# A nanobody against a DUF1878 protein from Bacillaceae

An isoleucine on one helix of the target, a DUF1878 domain-containing protein from Bacillaceae, formed a hydrophobic landmark in an otherwise largely polar site. The binder was a 116-residue nanobody, numbered sequentially rather than by an antibody scheme.

Target sequence: MVDLVKEVKLLKYQNKLLQTMVNGDDFLFFMFTLNHDLDETQVNSILKILNVFAYRLKENSDEKFEDFSKQNISDRDMLNELGIDVDHLYKNELPNIKEFESYIRILCSQDFEIKYLLLSLTKQEIHSEVCNYLLGQLN

Starting nanobody: QVQLQESGGGLVQAGGSLRLSCVASGRDFSKDAMVWFRQAPGKERKFVAAIYGDYTKYAESVKGRFTISRDNAKNTVHLQMNSLKPEDTAVYYCHSRDNSTGEIYWGKGTQVTVSS

All structures and changes in binding described here were computed, and none was measured. Each step mutated the template, meaning the best design so far, and was compared with it.

At the outset, the nanobody's Ala33 and Ala50 rested against that isoleucine, Ile106, with Tyr52 on the same helix. Its framework covered the target's stretch from Asn80 to Asp87, and its CDR3 loop reached the target's Asp39 and Ser109.

## CDR1 and CDR3

In step 1, Ala33Phe/Ile104Asn decreased predicted affinity. The nanobody's Ala33 had touched the target's Ile106, while its Ile104 had grazed Glu81 and Leu82. The variant could not be placed reliably, so its contacts were unknown. A phenyl ring may have been too large for the alanine's space, but the pairing left the cause open.

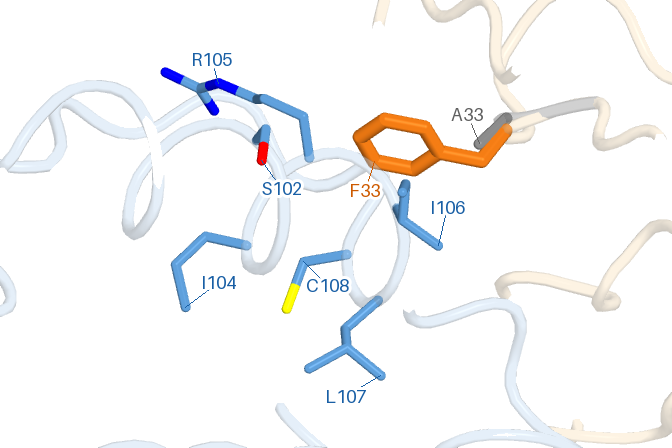
Ala33Phe near the target's Ile106, with the variant laid onto the template's pose, the old side chain gray, the new one orange and target residues blue. In every panel, a dashed line is a polar contact in that particular model; the discussion ignores those that don't recur across predictions.

Step 2, Asn99Ser, was predicted to be damaging. Asn99 of CDR3 had leaned on the target's Ser109, and the variant had no dependable binding pose. Serine is also polar but shorter, so it may have fallen short of this loop.

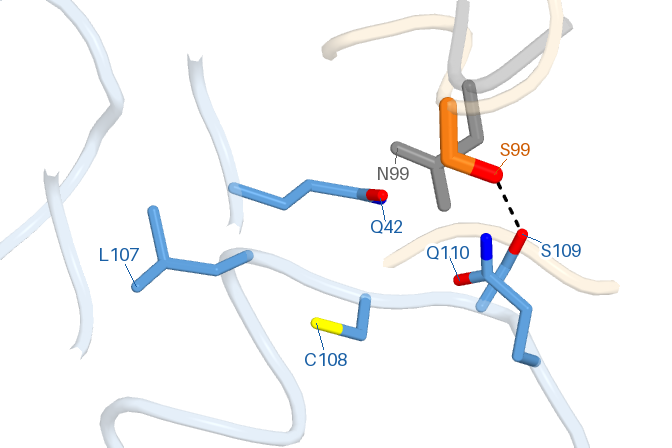
Asn99Ser beside the target's Cys108, Ser109 and Gln110.

With Lys31Tyr/Arg97Val/Gly102Lys in step 3, predicted affinity fell. In the template, Arg97 formed a salt bridge with the target's Asp39 and lay against Thr41, whereas Lys31 only brushed Ser109 and Gly102 had no steady partner. The variant's placement was uncertain. Valine cannot pair with a carboxylate, making the lost arginine a plausible but unisolated cause.

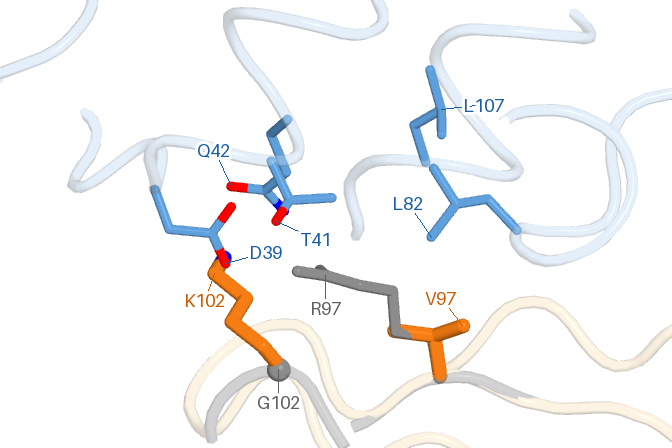
Arg97Val and Gly102Lys, laid onto the template's pose, with the target's Asp39, Thr41 and Leu82.

Val35Leu, in step 4, lowered predicted affinity. The nanobody's Val35 had made slight contact with the target's Gly83, and the leucine variant gave no trustworthy pose. Leucine branches farther from the backbone than valine, a shape that may have fitted poorly here. The starting design remained the template.

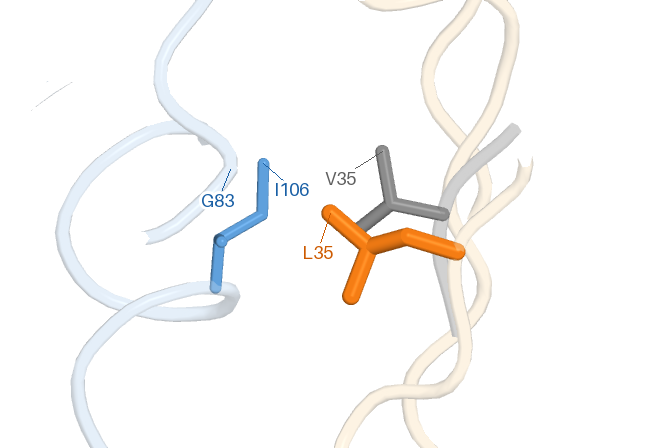
Val35Leu with the target's Gly83 and Ile106.

## CDR2 between Asp85 and Ser102

In step 5, Lys57Glu increased predicted affinity. The nanobody's lysine had rested on the target's Asp85 and hydrogen-bonded to His88, but the glutamate lay against Ser102 instead. Placing an acid near an aspartate might seem unpromising, yet this side chain found a different partner. The helix around Ser102 may have offered it a better fit. Glu57 entered the template.

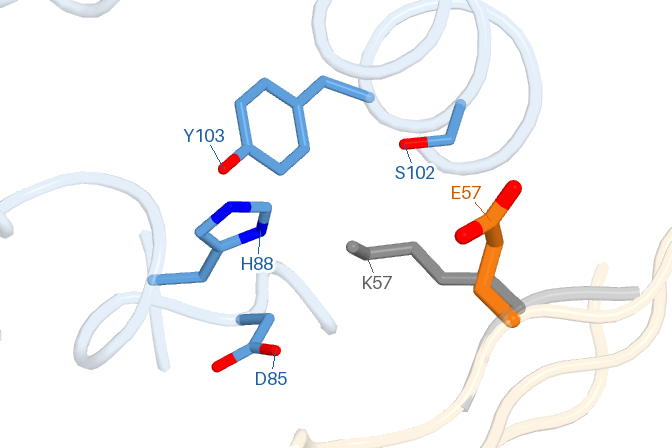
Lys57Glu among the target's Asp85, His88 and Ser102.

Step 6, Val35Ile/Glu57Gln/Ala59His, was predicted to be advantageous. Ile35 settled against the target's Gly83, which valine had only skimmed. Gln57 turned the contact with Ser102 into a hydrogen bond. Where Ala59 had hardly reached Asp85, His59 lay against Asp87 and hydrogen-bonded to it. Elsewhere, the nanobody's His95 lost its contact with Leu82.

Each change made chemical sense. Isoleucine extends valine while keeping its branch near the backbone, glutamine can donate hydrogen bonds as well as accept them, and histidine can donate one to a carboxylate. No mutation could be credited separately, and all three were carried forward.

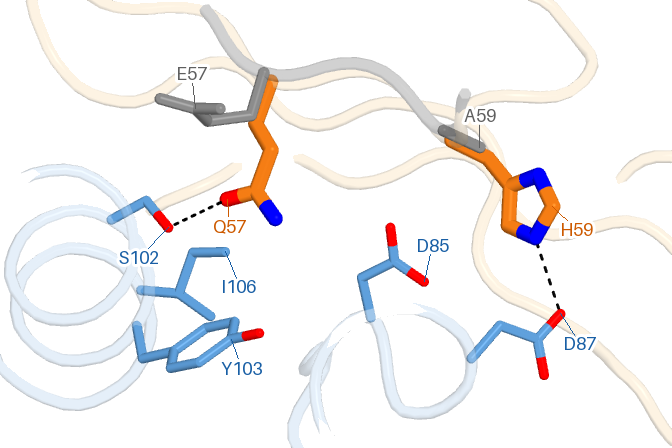
Glu57Gln and Ala59His with the target's Asp85, Asp87 and Ser102.

## Around the Ser109 loop

Asp32Leu, in step 7, sharply decreased predicted affinity. Asp32 of CDR1 had only just touched the target's Ser109, and the variant could not be docked convincingly. So light a contact did not explain the size of the loss, although a bulky hydrophobe may have disturbed the CDR1 loop.

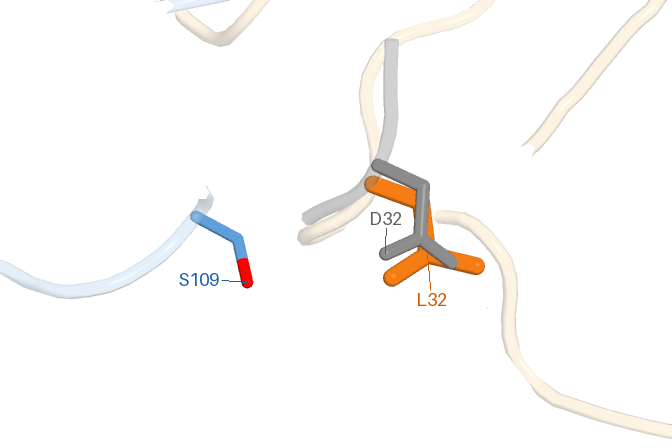
Asp32Leu near the target's Ser109.

In step 8, Tyr58Arg/Asn99Gln was predicted to be severely damaging. The nanobody's Tyr58 had grazed the target's Asp85, and Asn99 had contacted Ser109. No reliable pose emerged to show whether the arginine could reach the aspartate. Together with step 2, this hinted that asparagine had a suitable length at 99, though the change at 58 could also have caused the loss.

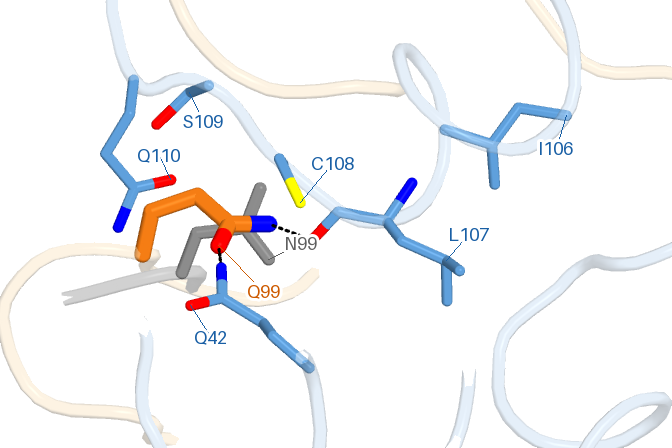
Asn99Gln beside the target's Gln42, Cys108 and Ser109.

Predicted affinity rose in step 9, with Asp32Gly/Tyr55Gly. Gly32 stayed in faint contact with the target's Ser109, and position 55 had no steady partner before or after. Elsewhere, the nanobody's Phe47 gained a contact with Gly83, while Arg97 lost one with Leu82. The mutated residues' contacts did not account for the gain, but the flexibility of glycine may have let the loops settle differently. Both glycines joined the template.

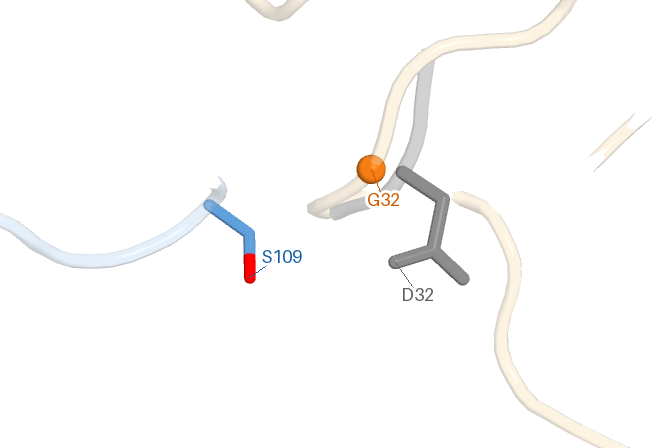
Asp32Gly near the target's Ser109.

## CDR2 along the Ile106 helix

Step 10, Gln57Leu/Tyr58His, reduced predicted affinity. Gln57 had hydrogen-bonded to the target's Ser102, whereas leucine, with no polar group, merely brushed Ser102 and Ile106. His58 also lost the light touch that tyrosine had made on Asp85. The result was consistent with a preference for a polar partner at Ser102, although neither mutation was tested alone.

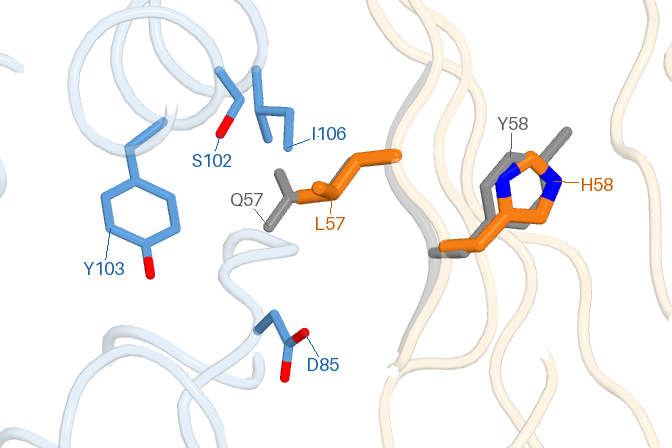
Gln57Leu and Tyr58His with the target's Asp85, Ser102 and Ile106.

For Tyr52Gln/His59Ala, in step 11, predicted affinity dropped steeply. The ring of Tyr52 had spanned the target's Ser102, Arg105 and Ile106, and His59 had bonded to Asp87. The variant's pose was unresolved. Glutamine lacks the broad aromatic face and alanine has no side-chain donor, so two parts of the interface were probably weakened at once.

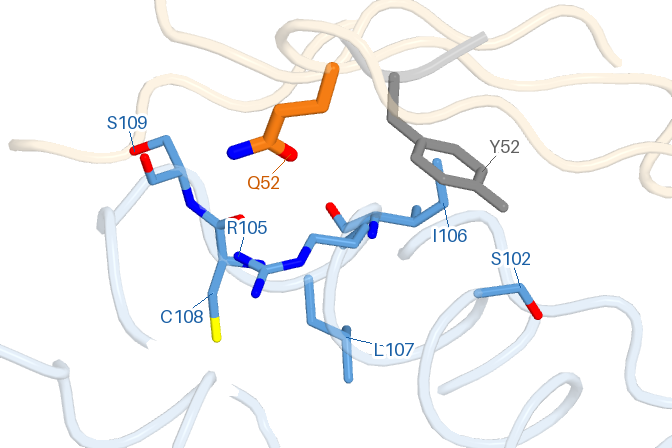
Tyr52Gln beside the target's Ser102, Arg105 and Ile106.

## From Asp39 to Asp87

In step 12, Ile104Glu was predicted to be highly damaging. The nanobody's Ile104 had lain at the edge of the target's Glu81 and Leu82, and the variant found no credible pose. A carboxylate there could have repelled Glu81 while offering little to Leu82. Since asparagine at this position had also been part of a weaker predicted binder, the loss of hydrophobic character may have mattered too.

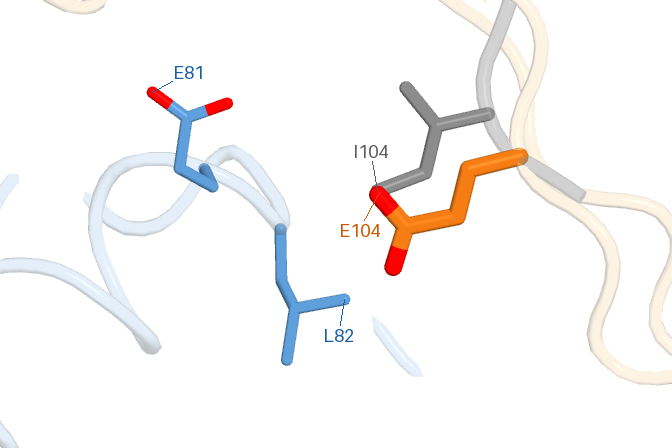
Ile104Glu next to the target's Glu81 and Leu82.

Arg97Ser, in step 13, caused a large decrease in predicted affinity. The arginine's salt bridge with the target's Asp39 and its contact with Thr41 both disappeared, and serine made no steady contact in their place. This single mutation gave the clearest evidence that the position called for a long, positively charged side chain.

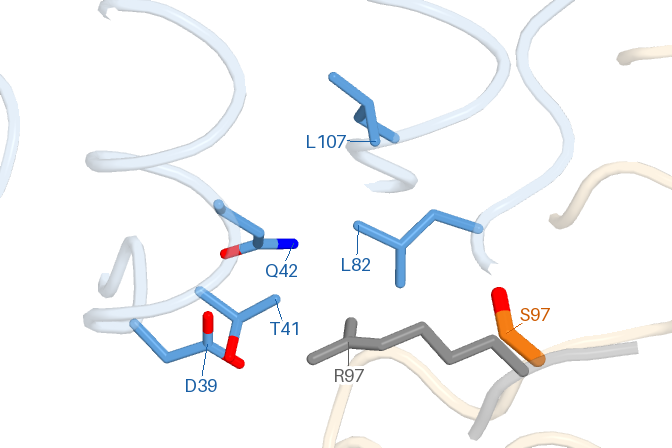
Arg97Ser with the target's Asp39, Thr41 and Gln42.

Step 14 combined Lys31Trp/Ala50Met/Arg97Tyr, and predicted affinity fell heavily. In the template, Lys31 skimmed the target's Ser109, Ala50 sat against Ile106 and Arg97 paired with Asp39. The variant could not be positioned with confidence. Losing the salt bridge might have been enough, as step 13 suggested, though methionine could also have crowded Ile106.

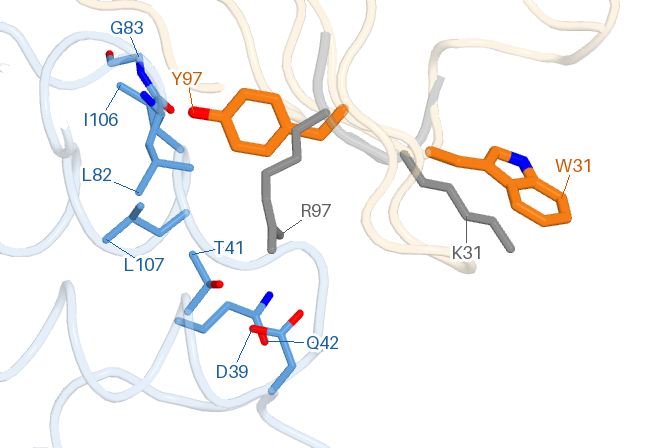
Arg97Tyr and Lys31Trp, laid onto the template's pose, with the target's Asp39, Thr41 and Ile106.

In step 15, Gly32Tyr/His59Lys/Ile104Ser was predicted to be strongly damaging. Gly32 had been just within reach of the target's Ser109, His59 had bonded to Asp87, and Ile104 had brushed Glu81 and Leu82. Without a reliable pose, it was unclear whether lysine could pair with Asp87. Bulk at 32 and polarity at 104 both echoed earlier losses, so the lysine could not be judged separately.

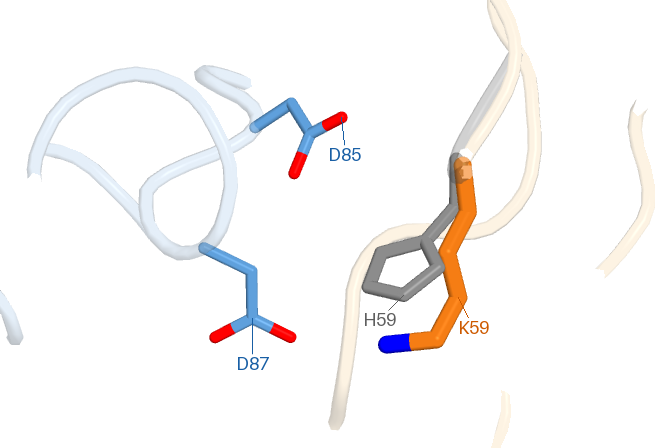
His59Lys, laid onto the template's pose, near the target's Asp85 and Asp87.

## The whole interface

The best design was the template from step 9, which differed from the start by Asp32Gly/Val35Ile/Tyr55Gly/Lys57Gln/Ala59His. Its predicted affinity was far higher than that of the starting nanobody, and its interface was modelled with confidence.

Final nanobody: QVQLQESGGGLVQAGGSLRLSCVASGRDFSKGAMIWFRQAPGKERKFVAAIYGDGTQYHESVKGRFTISRDNAKNTVHLQMNSLKPEDTAVYYCHSRDNSTGEIYWGKGTQVTVSS

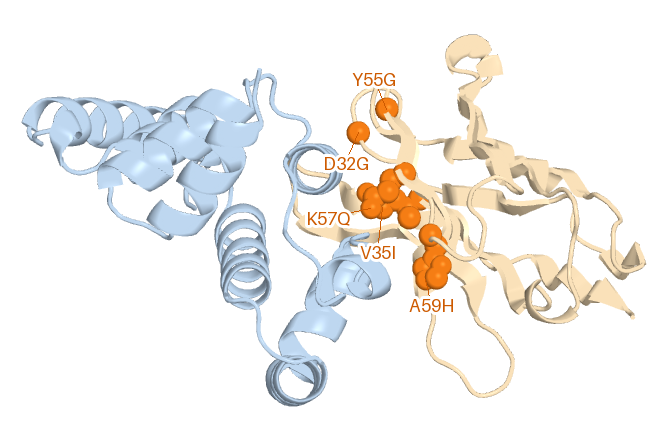
The final complex, with the target pale blue, the nanobody pale orange and the side chains that differ from the start as orange spheres.

The predictions favored a binder that answered the target's acids with positive charges or hydrogen-bond donors. Arg97 opposite Asp39 was the best-supported example. His59 and Lys46 met the target's Asp87, and His95 bonded to the backbone of Glu81. In a reversal of charges, the nanobody's Glu60 paired with Lys91.

Along the target's Ile106 helix, the favored arrangement was small residues at nanobody positions 33 and 50, an aromatic ring at 52 and a polar side chain at 57 facing Ser102, although much of this rested on combined mutations. Hydrophobic Ile35, Phe37 and Phe47 covered the target's Gly83, and Asn99 hydrogen-bonded to Ser109.

The predictions argued against removing the arginine at 97, shortening the asparagine at 99, or placing leucine at 35, a bulky hydrophobe at 32 or a polar residue, especially an acid, at 104. Those last three positions had barely reached the target in the starting design, so a light contact did not mean that a position was free to change.